# Fitting a minibinder to ribosomal protein bS20

A histidine on one of the target's helices sits in the middle of this binding site, with hydrophobic side chains to one side and positively charged arginines to the other. The target is the small ribosomal subunit protein bS20 from an Omnitrophica bacterium, and the binder is a helical miniprotein of 71 residues.

Target sequence: MANRRQAIKKIRVDRRRTERNRAVQSQVKTFARKLNAFLAQKNYEEAAKTAPLLFSKLDKAVKKGALHPNNASRHKSRLQKKLNSLKQTPAPSTTQS

Starting binder sequence: SHREIIERLIEITREAESSSEVSDRMFAALEGYDEYDFLYLEINLALNSYAKSEFDIARERVLEILEKAAQ

Predicted complex (target, then binder):
Amino acid sequence: MANRRQAIKKIRVDRRRTERNRAVQSQVKTFARKLNAFLAQKNYEEAAKTAPLLFSKLDKAVKKGALHPNNASRHKSRLQKKLNSLKQTPAPSTTQS
Amino acid sequence: SHREIIERLIEITREAESSSEVSDRMFAALEGYDEYDFLYLEINLALNSYAKSEFDIARERVLEILEKAAQ
């Protein structure tokens, strides 16, 4: 059973880890939002540039313990499938508003 | 429908006894629903912010995310 001293130390460690993981999670979310927007616009060129950046952030999140490796693999697989599908039917009209 | 999908994810979150169970069951439930990839990622990030002994706290965080997504 943890005493009060051990509980206080655990709270401080958890706060520090949460702050570090918050930055990594924010970067993952930022790149994921960008990639989703490019995919919705059917902008293959920008999506293809953004995807490796997001994959790198997912790998970093795994290394820091902010994401389970299985979850990272699932996300990469689904994103790659979306890219492959868009590659076959790109929509160049995304340059016209 | 969106409401049905979110309610299913909420049910999974309330029924599950671990973060890995939430993640696995949601992955299966979202098969074929590509529009939820970002939501599923956000949930996985939240689940991994807590230790296994803190699952009750993680559950509440995930429920907050899902309730916001239902709006």

That histidine is the target's His75. In the starting design, binder helix 3 runs past it and supplies most of the contacts, while helix 2 reaches the target's Asn71 and Arg74. Nothing here is measured in an experiment: all structures and binding effects are computational predictions.

Every mutation is in the binder. Each variant is built on the best design so far and compared with it.

## Around the central histidine and behind the interface

Q: Is the predicted effect of L41D on affinity positive, negative, or null?

A: Strongly negative. Leu41, on binder helix 3, rests against the target's Val28 and His75, whereas the aspartate variant cannot be placed reliably on the target. Burying a charge where a hydrophobic side chain belongs is the likely cost. Leu41 stays.

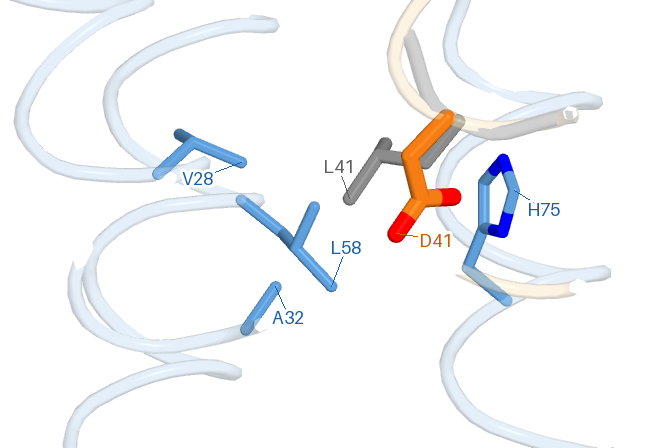
L41D is laid onto the earlier design's pose, with the old side chain gray, the new one orange, and target residues Val28, Ala32, Leu58 and His75 blue. The close-ups each come from a single predicted structure, whose polar contacts are dashed; the description keeps to bonds found in a majority of the models.

Q: Would you tell me whether the Y40L variant is predicted to bind more tightly or more loosely than the best design so far?

A: More tightly. Tyr40 on binder helix 3 hydrogen-bonds to the target's Arg74 and lies against His75. Leucine gives up the bond but keeps the histidine contact. Meanwhile, binder Phe27 gains contact with target Asn71 and His75, and binder Asp37 with target Leu79. The smaller side chain may let its neighbours settle closer. Y40L is carried forward.

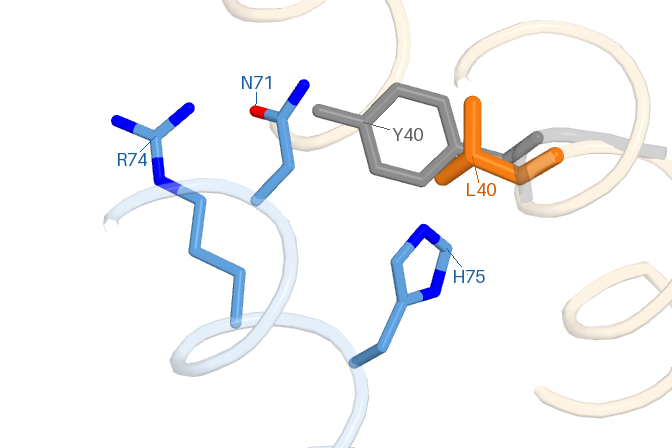
Y40L is shown with target residues Asn71, Arg74 and His75.

Q: Is the I5T variant expected to keep, gain or lose binding to the target?

A: Likely to keep it. Position 5 lies on binder helix 1, and neither isoleucine nor the more polar threonine makes a lasting contact with the target, which probably explains the indifference. The mutation is not retained.

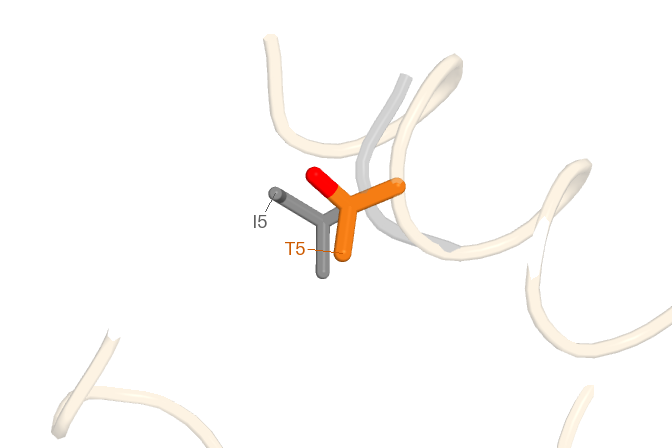
I5T is shown with no target residue close enough to draw.

## The hydrophobic patch and the basic flank

Q: Is the computed effect of L41Y+L45H on affinity positive, negative, or null?

A: Negative, by a wide margin. On binder helix 3, Leu41 contacts the target's Val28, Leu58 and His75. A turn along, binder Leu45 lies against target Gln25, Lys29 and Leu67, with a backbone hydrogen bond to Gln25. With both replaced, no dependable bound arrangement emerges. Rigid, partly polar rings may fit this patch poorly, although this pair cannot show each mutation's share. Both leucines stay.

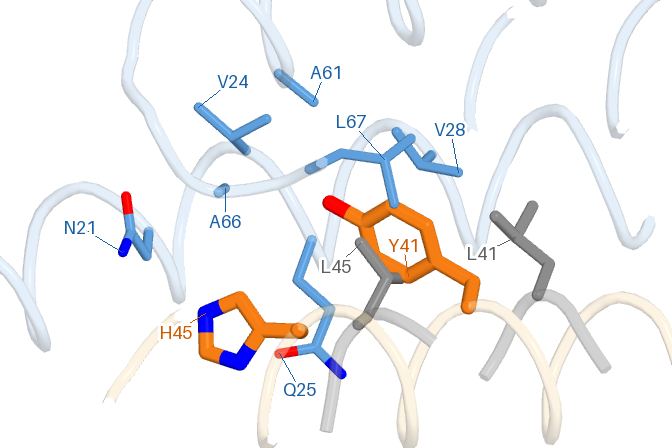
L41Y+L45H is shown with target residues including Gln25, Val28 and Leu67.

Q: Could you tell me whether D37E is modelled to bind more tightly or more loosely than the best design so far?

A: Neither; it is predicted to bind about as well. Asp37 on binder helix 3 contacts the target's Arg78 and Leu79 and forms a salt bridge with Arg78. Glutamate, with the same charge and a longer reach, keeps these and adds a hydrogen bond to target His75. The added bond brings no clear benefit, and Asp37 remains.

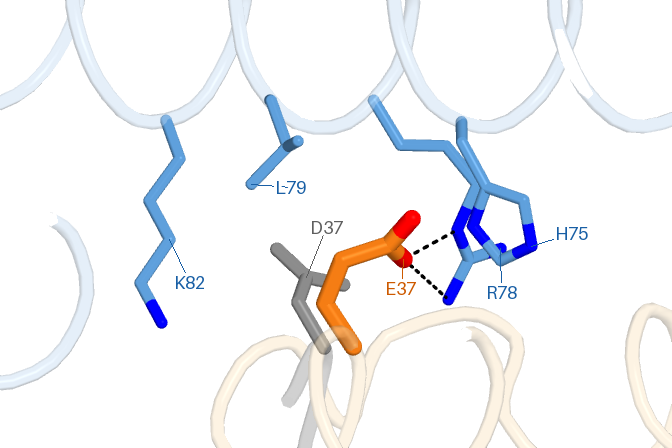
D37E is shown with target residues His75, Arg78, Leu79 and Lys82.

Q: Should we expect L30W+E35Y to keep, gain or lose binding?

A: Likely to lose a great deal. Position 30 on binder helix 2 keeps its backbone hydrogen bond to target Arg78. Position 35 on helix 3 trades a glancing contact with target Lys82 for one with Asn36, and binder Glu42 even gains a salt bridge to target Lys29.

These contacts do not explain the loss. Tryptophan's bulk, or the removal of a negative charge near a basic target, might contribute. Neither mutation is kept.

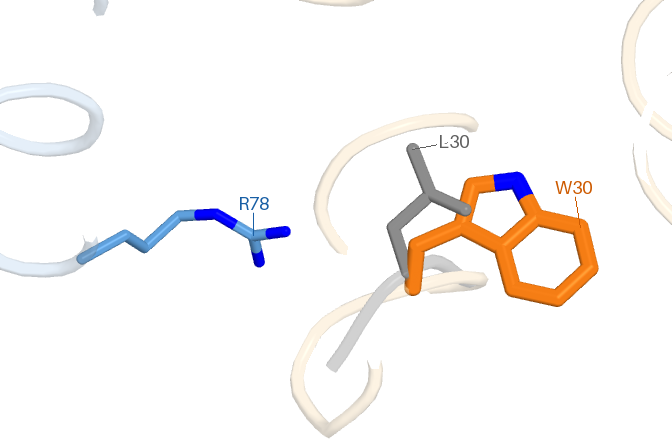
L30W is shown beside the target's Arg78.

Q: Is the predicted effect of L40S+L41M on affinity positive, negative, or null?

A: Negative. Binder Leu40 sits against target His75, which serine only grazes. Methionine at binder position 41 still meets the target's Val28 and His75 but reaches Leu54 in place of Leu58. Binder Asp37 also loses contact with target Leu79. Thinner packing around the histidine is a plausible cause, though the two mutations cannot be separated here. Both are dropped.

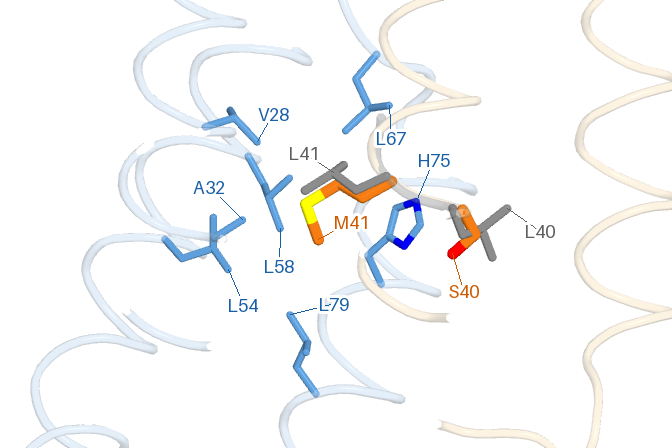
L40S+L41M is shown with target residues including Val28, Leu54, Leu58 and His75.

## Along helix 3 toward the target's Gln25

Q: Would you kindly say whether L45H is predicted to bind more tightly or more loosely than the best design so far?

A: Far more loosely, unfortunately. Like leucine, histidine at binder position 45 touches the target's Gln25 and Leu67, but it exchanges Lys29 for Val28 and loses the backbone hydrogen bond to Gln25. Binder Asp37 again parts from target Leu79, suggesting that the ring disturbs the seating of the helix. L45H is thus harmful even without L41Y, and Leu45 stays.

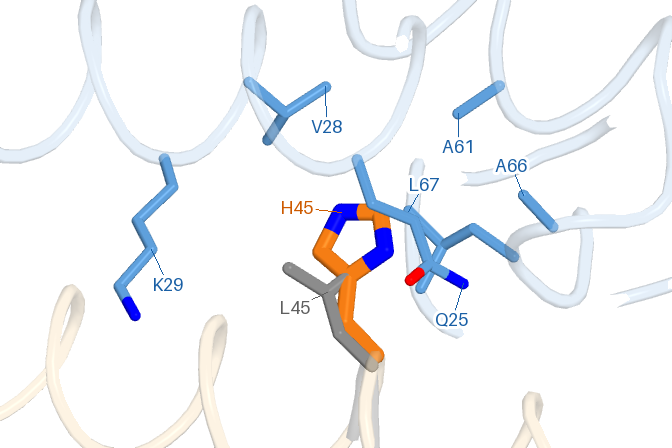
L45H is shown with target residues including Gln25, Val28, Lys29 and Leu67.

Q: Is the D37E+S49N variant expected to keep, gain or lose binding?

A: Likely to gain binding. Binder Glu37 again adds a hydrogen bond to target His75 while holding on to Arg78 and Leu79. Farther along helix 3, binder Asn49 hydrogen-bonds to target Gln25, just as serine does.

Since D37E alone makes little difference, the gain seems to need S49N, by itself or in partnership with the glutamate. The longer amide may reach its partner more comfortably, but the contacts do not establish this. Both mutations are carried forward.

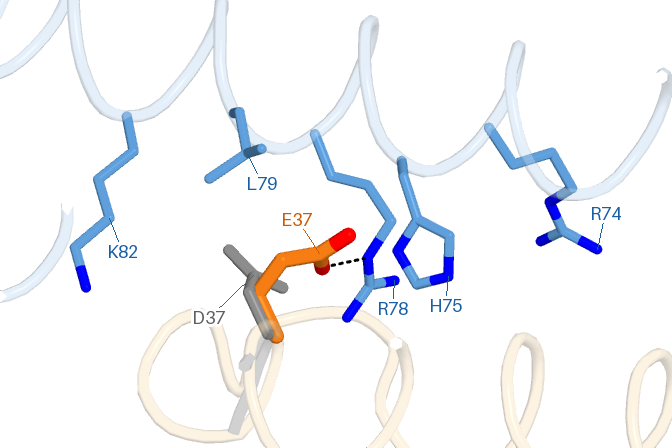
D37E is shown with target residues Arg74, His75, Arg78, Leu79 and Lys82.

Q: Is the modelled effect of L45Q on affinity positive, negative, or null?

A: About null. Binder Leu45 now contacts the target's Gln25, Val28, Lys29 and Leu67. Glutamine lets go of Lys29 and Leu67 but keeps the rest, including the backbone hydrogen bond to Gln25. Its tolerance suggests that histidine's trouble here has more to do with shape than polarity. With no gain, Leu45 stays.

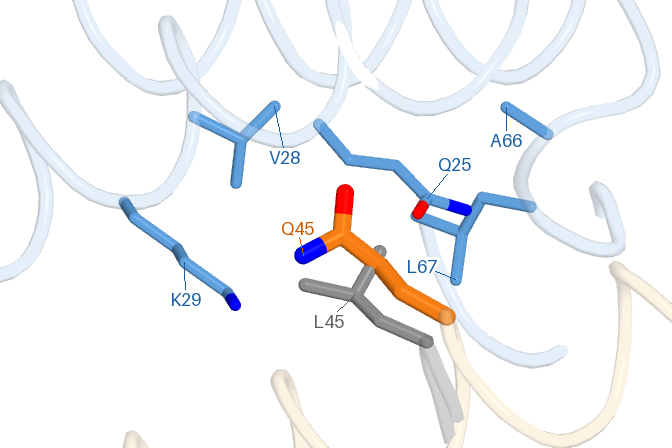
L45Q is shown with target residues Gln25, Val28, Lys29, Ala66 and Leu67.

## The periphery and the target's loop and adjoining helix

Q: May I ask whether I57K is predicted to bind more tightly or more loosely than the best design so far?

A: Neither; its predicted binding is about the same. Position 57 on binder helix 4 has no persistent target contact as isoleucine or as lysine. Binder Asn48 picks up a hydrogen bond to the backbone of target Ala66, without evident benefit. Ile57 remains.

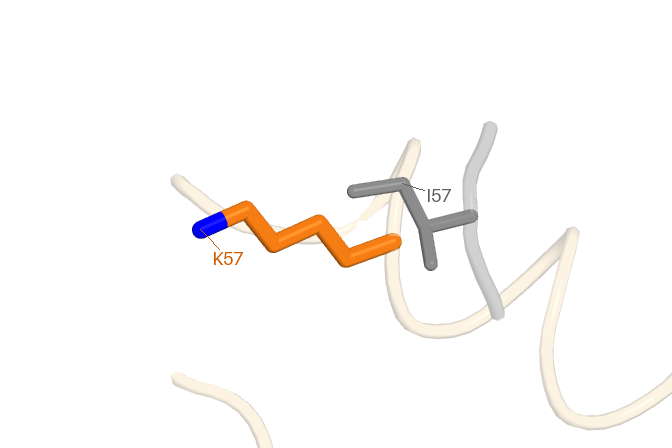
I57K is shown without target residues, as none is near enough to draw.

Q: Is N44R expected to keep, gain or lose binding?

A: Likely to lose binding heavily. Asn44 on binder helix 3 hydrogen-bonds to the target's Asn71 and His75. Arginine keeps the His75 bond and still touches Asn71, but no longer bonds to it, and brings a positive charge close to target Arg74.

Binder helix 2 suffers too: Ser23 loses its hydrogen bond to target Asn71, Phe27 its contact with target His75, and Leu30 its backbone bond to target Arg78. Repulsion and extra bulk probably push the surfaces apart. Asn44 stays.

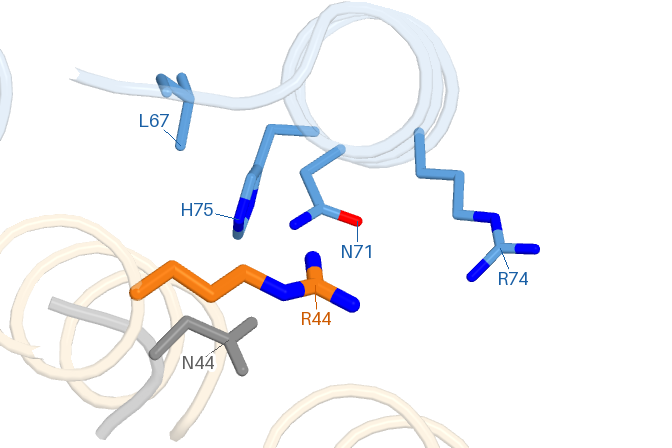
N44R is shown with target residues Leu67, Asn71, Arg74 and His75.

Q: Is the computed effect of N48S on affinity positive, negative, or null?

A: Positive. Asn48 on binder helix 3 lies against Ala66 and Leu67 in the target's loop. Serine keeps these contacts and hydrogen-bonds to the backbone of target His68, a bond that asparagine makes in the starting design but lacks at this stage. A short hydroxyl side chain may suit this close approach better. N48S is carried forward.

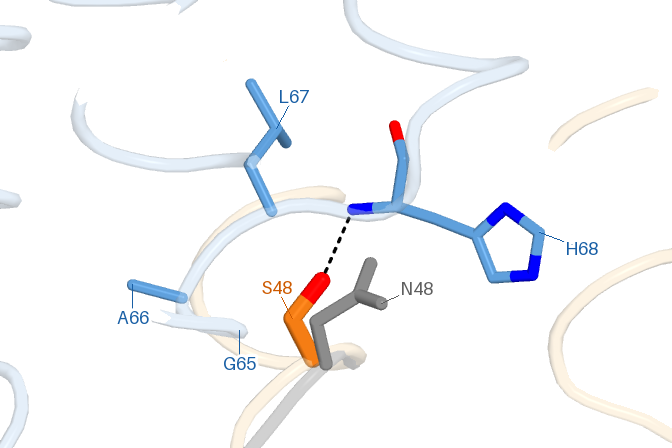
N48S is shown with the old binder laid onto the new pose, beside target residues Gly65, Ala66, Leu67 and His68.

Q: Would you tell me whether L40R+I57Q is predicted to bind more tightly or more loosely than the best design so far?

A: Much more loosely. Binder Arg40 abandons leucine's contact with target His75 and lies against target Arg78, pairing like charges. Binder Leu30 loses its backbone bond to that arginine, and binder Ser48 its bond to target His68. New contacts do not compensate: binder Gln57 meets target Lys10, and binder Asp34 forms a salt bridge with target Arg78. Repulsion at position 40 is the likelier cause, although neither mutation is tested alone. Both are discarded.

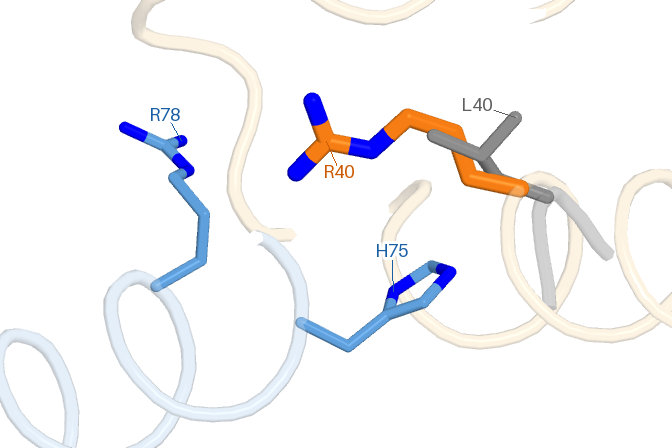
L40R is shown with target residues His75 and Arg78.

Q: Should we expect S48G to keep, gain or lose binding?

A: Likely to lose binding. Glycine at binder position 48 gives up serine's packing against target Ala66 and Leu67 and its bond to the His68 backbone, and merely brushes the target's Asn21, Gly65 and Ala66. The missing side chain probably accounts for this, and glycine may also destabilize the helix. Ser48 stays.

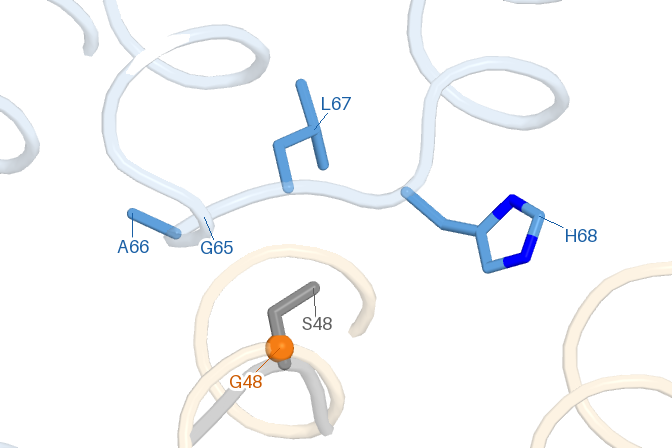
S48G is shown with target residues Gly65, Ala66, Leu67 and His68.

Q: Is the predicted effect of S48I on affinity positive, negative, or null?

A: Strongly negative. Binder Ser48 nestles against the target's loop and bonds to its backbone, whereas the isoleucine variant yields no trustworthy model of the complex. Isoleucine's branched side chain cannot make that hydrogen bond and probably crowds the loop. Ser48 is retained.

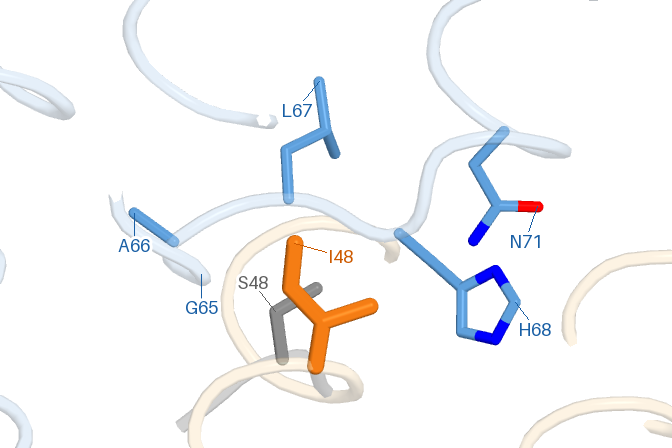
S48I is laid onto the earlier design's pose, beside target residues Gly65, Ala66, Leu67, His68 and Asn71.

## The whole interface

The best design overall carries D37E+Y40L+N48S+S49N. It is predicted to bind far better than the starting design, and its interface is modelled with confidence.

Final binder sequence: SHREIIERLIEITREAESSSEVSDRMFAALEGYDEYEFLLLEINLALSNYAKSEFDIARERVLEILEKAAQ

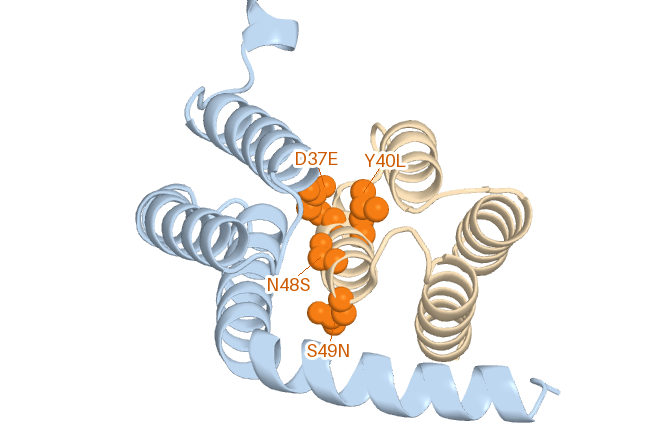
The final complex is shown with the target pale blue, the binder pale orange, and the side chains of D37E+Y40L+N48S+S49N as orange spheres.

The predictions favor a binder whose helix 3 has a hydrophobic centre: Leu40 against target His75, and Leu41 against target Val28 and His75. Binder position 45, facing target Gln25, accepts leucine or flexible glutamine.

Around that centre, they favor polar side chains of suitable length. Binder Asn44 bonds to target Asn71 and His75, Ser48 to the backbone of target His68, and Asn49 to target Asn21 and Gln25. Binder position 37 offers an acidic partner to target Arg78, with glutamate alone doing about as well as aspartate. The binder's Phe27 and Phe38 add packing, and its Asp24, Glu31 and Asp34 add salt bridges, though no variant tests these residues.

The predictions argue against a negative charge at binder position 41, arginine at 44 and probably at 40, and histidine at 45. At position 48 they disfavor both glycine and bulky isoleucine, and prefer a small side chain that can hydrogen-bond to the target's loop.